# Editing a Nanobody's Contact Residues Against a DUF3870 Domain-Containing Protein

The target, a DUF3870 domain-containing protein from Bacillota: MKTLIVAGHARLPGGMAAKSLYETITITAEVDRKYGVIIEASCTLATEHARTYFSSLLKGYSLQDGLEEPLEEIRTRYLGKAGNALESALKDLYKQYQQVNS

The starting design, a nanobody numbered sequentially from its first residue: QVQLVESGGGLVQAGDSLRLSCAASGRISRIHRYGWFRQAPGKERERVASIITRGGSTDYADSVKGRFTISRDNAKRTLYLQMNTLKPEDTAVYYCAAGILYEFDYWGQGTQVTVSS

Backbone model:
Amino acid sequence: MKTLIVAGHARLPGGMAAKSLYETITITAEVDRKYGVIIEASCTLATEHARTYFSSLLKGYSLQDGLEEPLEEIRTRYLGKAGNALESALKDLYKQYQQVNS
Amino acid sequence: QVQLVESGGGLVQAGDSLRLSCAASGRISRIHRYGWFRQAPGKERERVASIITRGGSTDYADSVKGRFTISRDNAKRTLYLQMNTLKPEDTAVYYCAAGILYEFDYWGQGTQVTVSS
């Protein structure tokens, strides 16, 4: 099986952080080249458990089918302020995927 | 959550044909593959046929090649097993199965197929 890594990024809203310092969230997805099926995913959440759980939400979805169901998984299964950033990062990842396969 | 419900089993004579159906419901867009398995009394469950949802590639156990055909109707969310030239050795409980990636994660309750000589 031939695969590739696609990545997406989003900024977390800054608080009273020092000057131009911003935190970002990154999503990576290993997808098969032929069908865009997510084999494995990860993100910059702090714990391995959270990253493993995140992967379990996305495995099996194809980027060729768009993001409707993957985004719904995130919205319904992840509680917290980073949820919007995860969604934005996944949309950015999808944009990168489309550029490679357009 | 994925749910699978088999139907179409029954009693037939050797040489007859039978078509099994499996209705899939729930979040099936993640499903990478479907399969039919069977288990005869006193024997281990064995794979009969499988199909990859994308591209439709199929695979069959040697004992059923040329006689059985797995197919899928995506619009009806239904998996089929067409069984032709049935033999008494095909007698078993047949199970529908679905997998997200390489393993089969979801299973139906099974439907009995009995082939008399």
């Amino acid at each position: 099986m031939k695969t590739l890594i696609v990545a997406g990024h989003a900024r977390l809203p800054g608080g009273m952080a020092a000057k131009s310092l911003y935190e970002t969230i990154t999503i990576t997805a290993e997808v098969d080249r032929k069908y865009g099926v997510i084999i494995e995913a990860s993100c910059t959440l702090a714990t391995e458990h959270a990253r493993t759980y995140f992967s379990s939400l996305l495995k099996g979805y194809s980027l060729q089918d768009g993001l409707e169901e993957p985004l719904e998984e995130i919205r319904t299964r992840y509680l917290g302020k980073a949820g919007n950033a995860l969604e934005s990062a996944l949309k950015d990842l999808y944009k990168q995927y489309q550029q490679v396969n357009s | 959550q994925v749910q699978l419900v088999e139907s179409g089993g029954g009693l037939v004579q050797a040489g007859d044909s039978l078509r099994l159906s499996c209705a899939a419901s729930g979040r099936i867009s993640r499903i990478h593959r479907y399969g039919w398995f069977r288990q005869a009394p006193g024997k281990e469950r064995e794979r009969v046929a499988s199909i990859i949802t994308r591209g439709g590639s199929t695979d069959y156990a040697d004992s059923v090649k040329g006689r059985f055909t797995i197919s899928r109707d995506n619009a009806k969310r239904t998996l089929y097993l067409q069984m032709n030239t049935l033999k008494p050795e095909d007698t078993a409980v047949y199970y529908c199965a679905a997998g997200i990636l390489y393993e089969f994660d979801y299973w139906g309750q099974g439907t009995q197929v009995t082939v008399s000589s």

The structures and the outcomes described here were all computed, with each predicted complex judged at its binding interface; none was measured in the laboratory.

## R30T, R54L and L101I

The first candidate carried three substitutions in the binder, one in each of its three binding loops. Arg30, in CDR1, used its side chain to hydrogen-bond the backbone of the target's Ser56 and Lys59, and it lay against Gly60 and Tyr61. Arg54, in CDR2, contacted the target's Tyr35, with a hydrogen bond from its own backbone, and formed a salt bridge with Asp65. Leu101, in CDR3, rested on Ile39 and Lys59.

The predicted effect was positive, and this candidate became the parent for what followed. The binder shifted on the target. Thr30 sat against Lys59, Gly60 and Tyr61, while Leu54 kept contact with Tyr35, which Ile101 and the binder's Ile52 now touched as well. Ile100 reached Gly60, and Tyr102 moved from Met1 to Lys2. The likely lesson is that the polar contacts of two arginines could be given up once the binder resettled, though the three substitutions cannot be credited separately.

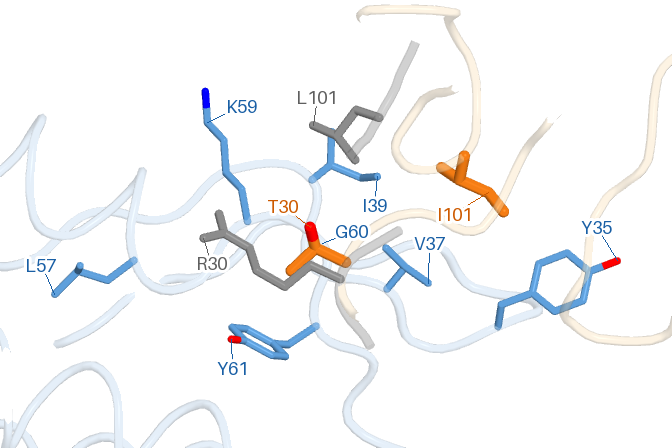
Close-up of R30T and L101I, with the old side chains in gray, the new ones in orange and target residues including Tyr35, Lys59, Gly60 and Tyr61 in blue. Dashes in these pictures mark polar contacts in a single prediction; the text counts only contacts that most of the models share.

## Y102H

Tyr102, in CDR3, lay across the target's Lys2, Thr3, Asp32 and Ile39 in the parent and hydrogen-bonded to Asp32. This substitution put histidine there and changed nothing else.

Predicted affinity was far lower, so the parent kept its tyrosine. The model gave no trustworthy placement for His102, so its contacts cannot be read. Histidine is aromatic too, but it is smaller and lacks tyrosine's hydroxyl, and it may not have been able to cover the same mixed surface.

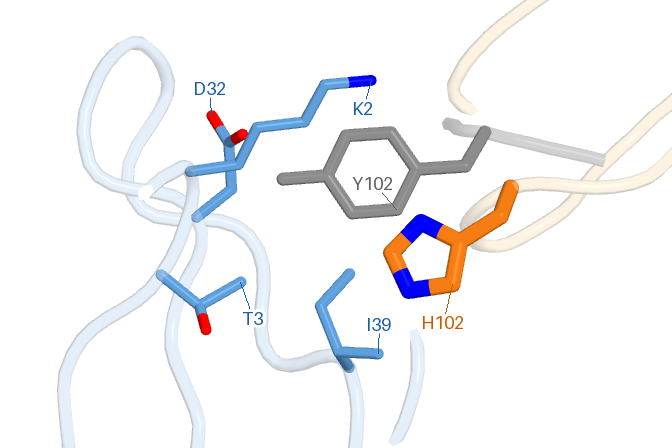
Close-up of Y102H, with the variant laid onto the earlier design's pose, beside the target's Lys2, Thr3, Asp32 and Ile39.

## I52Q

Ile52, in CDR2, packed against the target's Tyr35. Here it was replaced by glutamine, a polar side chain of similar length.

The candidate scored above its parent by a clear margin and took its place. Gln52 itself made only slight contact with Tyr35. The larger change was in CDR3, where the binder's Ile101 left Tyr35 and settled on Asp32 and Val37. The benefit may therefore have come through Ile101's new position more than through anything glutamine did directly.

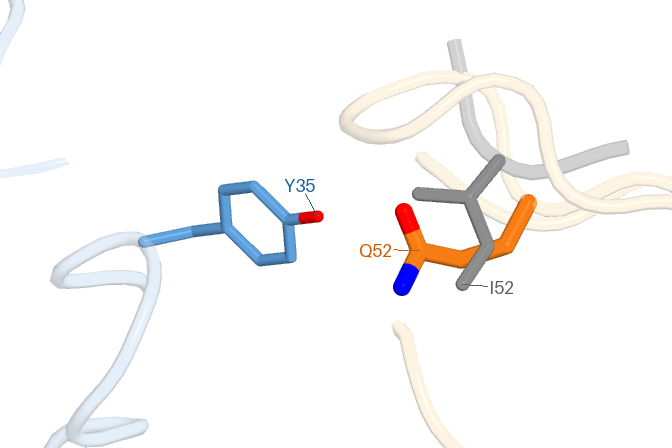
Close-up of I52Q beside the target's Tyr35.

## L54F and I100W

Two hydrophobic residues were exchanged for larger aromatic ones. Leu54, in CDR2, packed on the target's Tyr35, and Ile100, in CDR3, packed on Lys59 and Gly60.

This pair was predicted to bind much more weakly, and the parent was retained. Neither new ring could be placed with confidence. Added bulk at one or both positions may have been more than the interface could take, but the pair does not show which substitution mattered more.

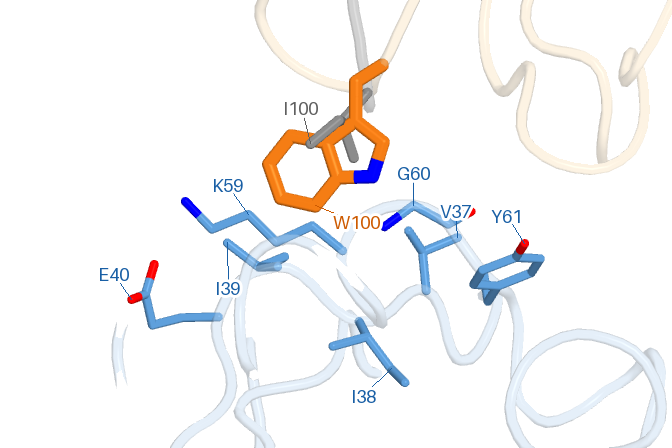
Close-up of I100W near target residues including Val37, Ile39, Lys59, Gly60 and Tyr61.

## L54A

This candidate changed Leu54 alone, trimming it to alanine. In the parent, the leucine side chain lay against the target's Tyr35.

The predicted effect was strongly negative, and leucine stayed. Ala54 still touched Tyr35, so the contact was not lost outright. Alanine is much smaller, though, and probably offered the tyrosine too little hydrophobic surface.

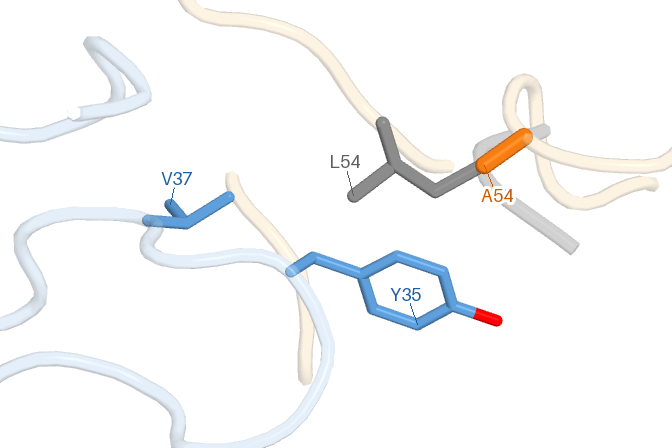
Close-up of L54A beside the target's Tyr35 and Val37.

## S29H, T30I and I101V

Three positions changed together. In CDR1, Ser29 hydrogen-bonded to the target's Glu69, and Thr30 packed on Lys59, Gly60 and Tyr61. In CDR3, Ile101 packed on Asp32 and Val37.

The candidate scored far below the parent, which was kept. His29 turned to Tyr61, and the bond to Glu69 was gone. Ile30 held on to Lys59 and Gly60 but not Tyr61, and Val101 sat on Val37 and Ile39. Leu54 gained a hydrogen bond from its backbone to Tyr35. Elsewhere, Ile100 lost Gly60, and the binder's Arg27 lost its salt bridge with the target's Glu73. That missing charge pair is a plausible part of the cost, but no single substitution can be blamed.

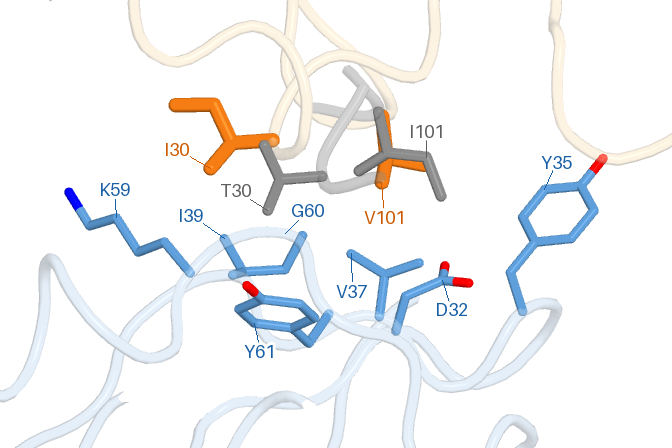
Close-up of I101V and T30I near target residues including Asp32, Val37, Ile39, Lys59 and Gly60.

## T30R and I101L

This candidate restored the starting residues at two positions. Thr30 had been packing on the target's Lys59, Gly60 and Tyr61, and Ile101 on Asp32 and Val37.

Predicted affinity was much lower, and the threonine and isoleucine remained in the parent. The binder shifted again. Arg30 hydrogen-bonded through its side chain to the backbone of Ser56, Leu57 and Lys59, Leu101 went back to Ile39 and Lys59, and the binder's His32 reached Gly60. In exchange, Arg27 lost its bond to the backbone of Leu57, Ile100 lost Gly60 and Tyr102 lost Lys2. The new hydrogen bonds apparently did not repay what the shift gave away.

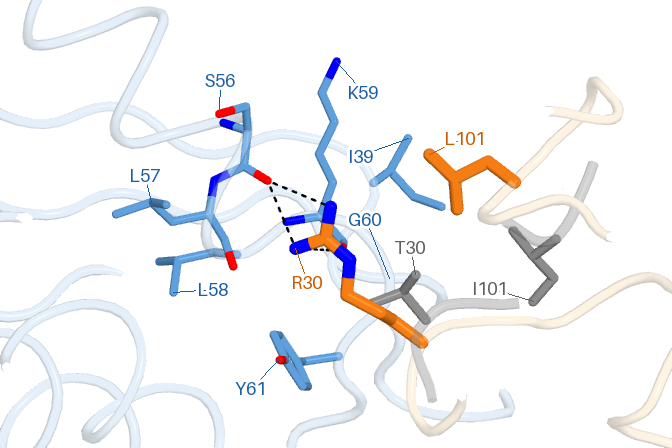
Close-up of T30R and I101L near target residues including Ile39, Ser56, Leu57, Lys59 and Gly60.

## R27S and Y102T

The next pair shortened two side chains with prominent roles. Arg27, in CDR1, hydrogen-bonded the backbone of the target's Ser56 and Leu57 and formed a salt bridge with Glu73. Tyr102 covered Lys2, Thr3, Asp32 and Ile39, with a hydrogen bond to Asp32.

The pair was predicted to bind far more weakly and was not carried forward. Neither Ser27 nor Thr102 had a dependable position in the model. Serine has no positive charge to offer Glu73 and threonine has no aromatic ring, so either loss could have contributed.

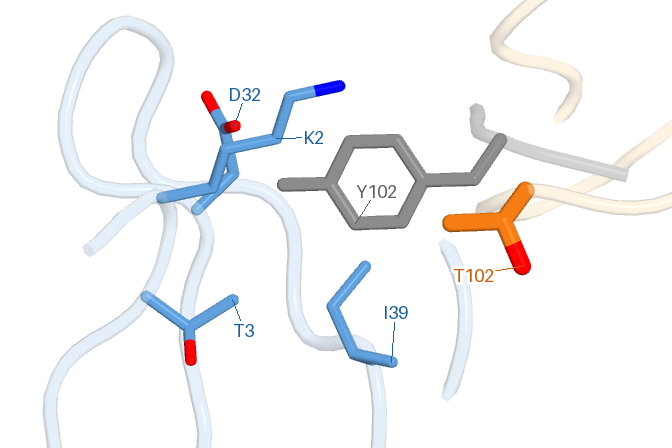
Close-up of Y102T, with the variant laid onto the earlier design's pose, beside the target's Lys2, Thr3, Asp32 and Ile39.

## T30A and I101F

Here Thr30, resting on the target's Lys59, Gly60 and Tyr61, became alanine, while Ile101, on Asp32 and Val37, became phenylalanine.

The predicted effect was heavily negative, leaving the parent unchanged. The model was unsure where either new side chain would sit. One substitution removed size and the other added it, and a poor fit at either place could account for the drop. The contacts do not settle the matter.

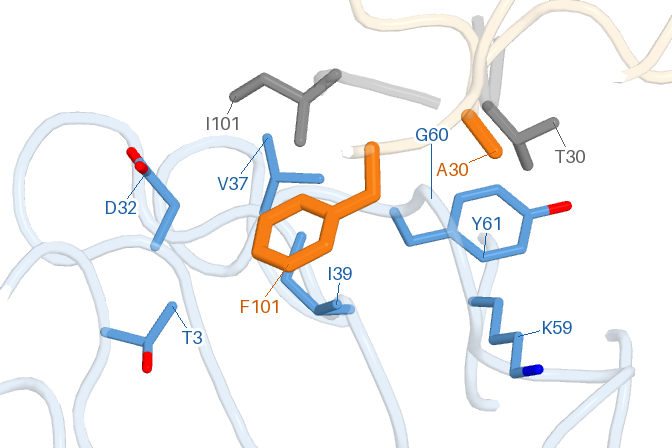
Close-up of I101F and T30A, with the variant laid onto the earlier design's pose, near target residues including Asp32, Val37, Lys59 and Gly60.

## Q52I and Y102E

Gln52, in only slight contact with the target's Tyr35, went back to isoleucine. At the same time Tyr102, with its contacts to Lys2, Thr3, Asp32 and Ile39 and its hydrogen bond to Asp32, became glutamate.

This candidate scored far below the parent, which stood. Neither replacement was placed reliably. Y102E probably accounts for much of the loss, because it set a negative charge in a region that includes the negatively charged Asp32.

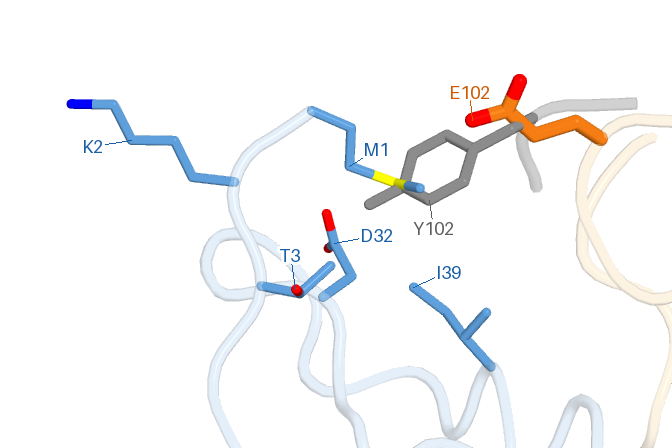
Close-up of Y102E beside the target's Met1, Lys2, Thr3, Asp32 and Ile39.

## S29H and G55V

Ser29, hydrogen-bonded to the target's Glu69, became histidine, this time alongside a change in CDR2. There Gly55, which only grazed Tyr35, became valine.

Predicted affinity fell by a large amount, and both parent residues stayed. His29 packed on Tyr61 and hydrogen-bonded to it, while Val55 packed on Tyr35. On paper these were fuller contacts than before, apart from the lost bond to Glu69, so the contacts alone do not explain so large a drop.

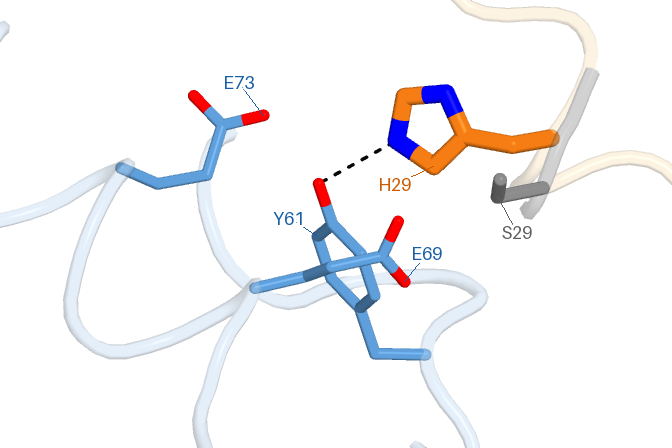
Close-up of S29H beside the target's Tyr61, Glu69 and Glu73.

## S29H, T30Q and Y102E

This candidate combined two substitutions already seen in other company with a new one, T30Q. The parent's Ser29 bonded to the target's Glu69, Thr30 packed on Lys59, Gly60 and Tyr61, and Tyr102 covered Lys2, Thr3, Asp32 and Ile39 while bonding to Asp32.

It was predicted to bind much more weakly, and the parent held. None of the three new side chains had a confident position. A negative charge at 102 near Asp32 is again a reasonable suspect, but the effect of glutamine at 30 cannot be separated out.

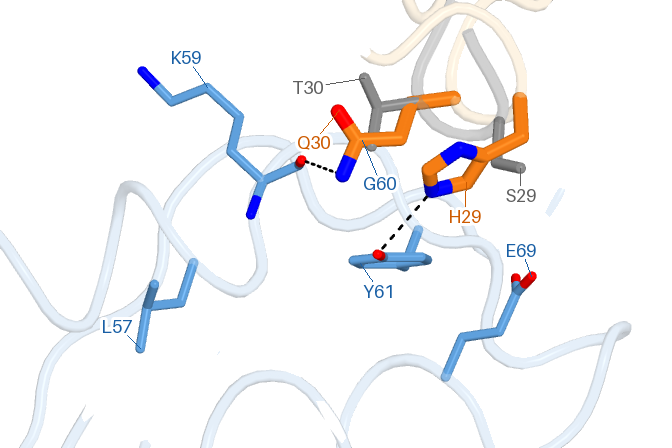
Close-up of T30Q and S29H near the target's Leu57, Lys59, Gly60, Tyr61 and Glu69.

## Q52W and L54I

Both substitutions lay in CDR2, facing the target's Tyr35. Gln52 made slight contact with it and became tryptophan; Leu54 packed on it and became isoleucine.

The predicted effect was strongly negative, so glutamine and leucine were kept. Neither new residue settled into a reliable position. Tryptophan is far bulkier than glutamine and may have crowded this patch, though the change at 54 could also have contributed.

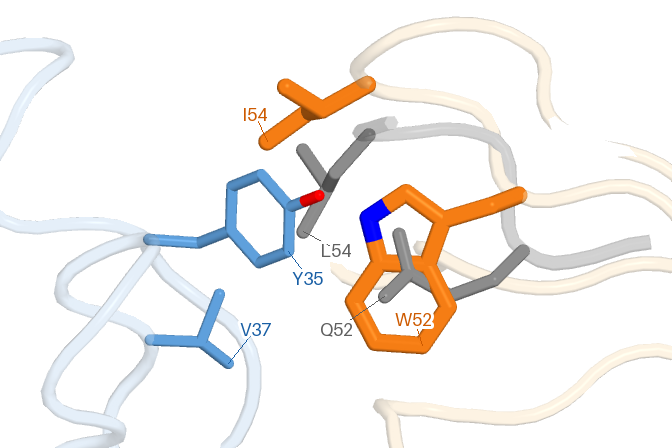
Close-up of L54I and Q52W beside the target's Tyr35 and Val37.

## R27L, S29R and Y102N

Three polar contacts were altered at once. Arg27 bonded to the backbone of the target's Ser56 and Leu57 and paired with Glu73, Ser29 bonded to Glu69, and Tyr102 bonded to Asp32 while covering Lys2, Thr3 and Ile39.

The candidate scored far below the parent and was set aside. The model placed none of the three replacements with confidence. Leucine cannot pair with Glu73, and the positive charge newly introduced at 29 evidently did not make up for the combined changes.

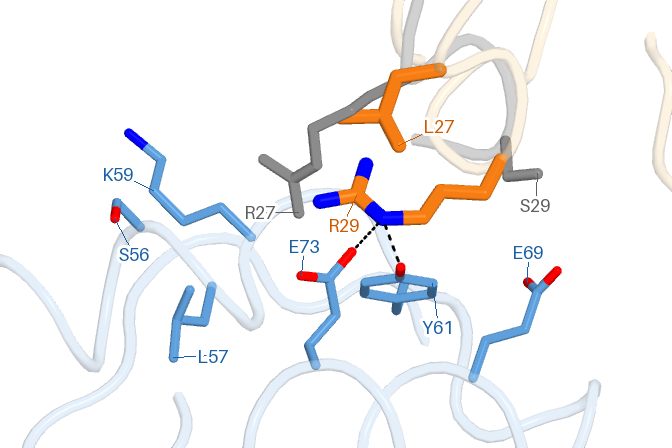
Close-up of S29R and R27L near target residues including Ser56, Leu57, Glu69 and Glu73.

## R27T

This candidate tested Arg27 by itself, replacing it with threonine. The arginine's side chain hydrogen-bonded the backbone of the target's Ser56 and Leu57 and formed the salt bridge with Glu73.

Predicted affinity was far lower, and arginine remained. Thr27 had no well-defined position. Threonine is short and uncharged, so it could not replace the charge pair with Glu73, which is the simplest reading of the loss.

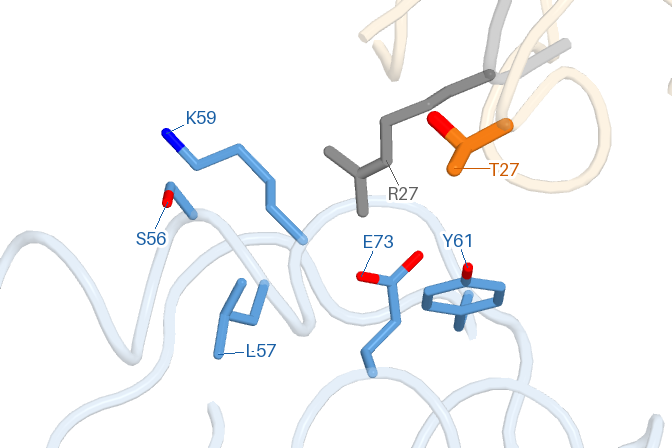
Close-up of R27T beside the target's Ser56, Leu57, Lys59, Tyr61 and Glu73.

## R33L and I100P

Arg33, in CDR1, had no steady contact with the target and became leucine. Ile100, in CDR3, packed on the target's Lys59 and Gly60 and became proline.

The pair was predicted to bind more tightly, by a clear margin, and became the new parent. Leu33 still made no steady contact, and Pro100 kept the same two neighbors as isoleucine. What appeared was a salt bridge between the binder's Asp105, also in CDR3, and the target's Lys59. This added charge pair may explain part of the gain, which cannot be divided between the two substitutions.

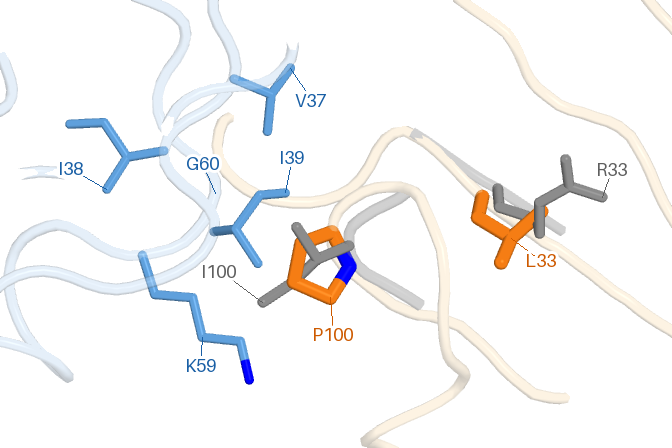
Close-up of I100P and R33L near the target's Val37, Ile38, Ile39, Lys59 and Gly60.

## R27F

Position 27 was changed alone once more, now to phenylalanine. In the new parent, Arg27 bonded to the backbone of the target's Ser56 and Leu57, packed on Leu57 and paired with Glu73.

The predicted effect was strongly negative, and the parent kept its arginine. Phe27 packed on Tyr61 instead, while Pro100 lost Gly60 and Tyr102 lost Thr3. An aromatic contact with Tyr61 seems to have been a poor exchange for the charge pair with Glu73.

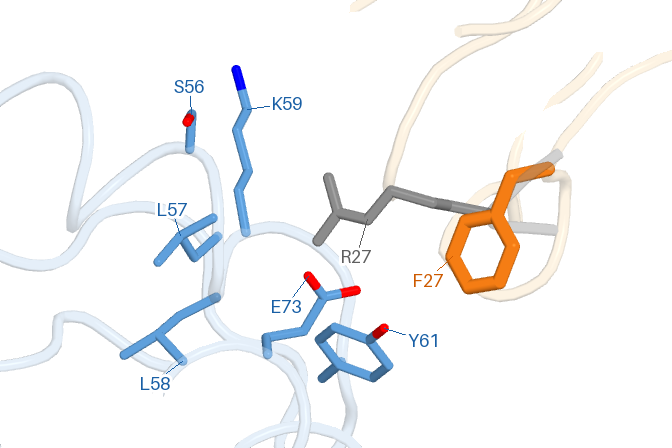
Close-up of R27F near target residues including Ser56, Leu57, Tyr61 and Glu73.

## R27T, L54V and I101Y

The last candidate changed one residue in each binding loop. Arg27 had the contacts just described, Leu54 packed on the target's Tyr35, and Ile101 packed on Asp32 and Val37.

It scored far below the parent, which was not replaced. None of the new side chains was positioned confidently. Losing the positive charge at 27 would be expected to hurt, as it did when R27T was tried alone, but the shares of L54V and I101Y remain unknown.

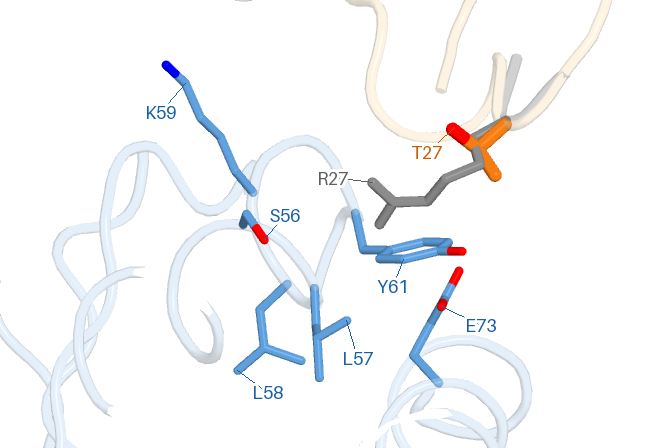
Close-up of R27T, with the variant laid onto the earlier design's pose, near target residues including Ser56, Leu57, Tyr61 and Glu73.

## The Best Design

The overall best was the candidate that introduced R33L and I100P, which also carried R30T, R54L, L101I and I52Q. It was predicted to bind far more tightly than the starting design, with a confidently modelled interface.

The final sequence: QVQLVESGGGLVQAGDSLRLSCAASGRISTIHLYGWFRQAPGKERERVASIQTLGGSTDYADSVKGRFTISRDNAKRTLYLQMNTLKPEDTAVYYCAAGPIYEFDYWGQGTQVTVSS

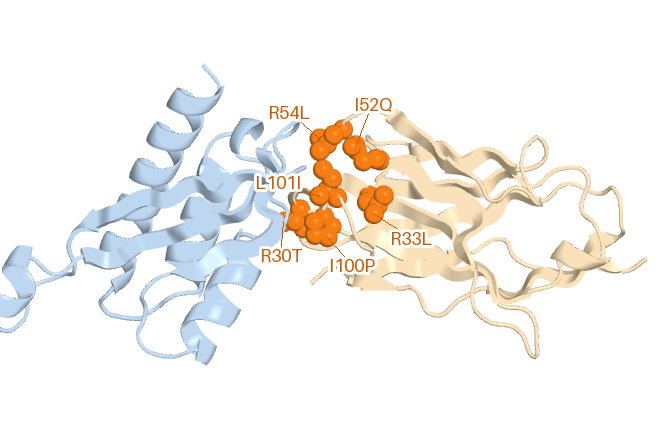
The whole final complex, with the target in pale blue, the binder in pale orange and the side chains that differ from the start as orange spheres.

## What This Target Wants From a Binder

The predictions favor a long, positively charged side chain at binder position 27, where arginine meets the target's Glu73 and the backbone of Ser56 and Leu57. Threonine and phenylalanine each cost a great deal there when tried alone. They also favor tyrosine at 102, an aromatic residue with a hydroxyl, over Lys2, Thr3, Asp32 and Ile39. Histidine alone was much worse, and threonine, glutamate and asparagine appeared only in poor combinations.

At 54, leucine suits the target's Tyr35, and alanine alone was clearly too little. Phenylalanine, isoleucine and valine also appeared in weaker candidates, but always with other changes. At 101, isoleucine against Asp32 and Val37 is favored over valine, leucine, phenylalanine and tyrosine, with the same reservation.

The evidence is softer elsewhere. Serine at 29, near Glu69, and threonine at 30, beside Gly60 and Tyr61, were never improved upon, but their replacements were always tested in company. Glutamine at 52 was favored over isoleucine when changed alone. Proline at 100 came with leucine at 33, so their merits remain joined, as does any link to the salt bridge between Asp105 and the target's Lys59.

For a new binder, the predictions favor keeping the positive charge facing Glu73, the tyrosine near Asp32 and a mid-sized hydrophobic residue on Tyr35. They advise against trimming or neutralizing those anchors, and they give reason for caution about a negative charge near Asp32 or large aromatic side chains at 52, 54, 100 and 101.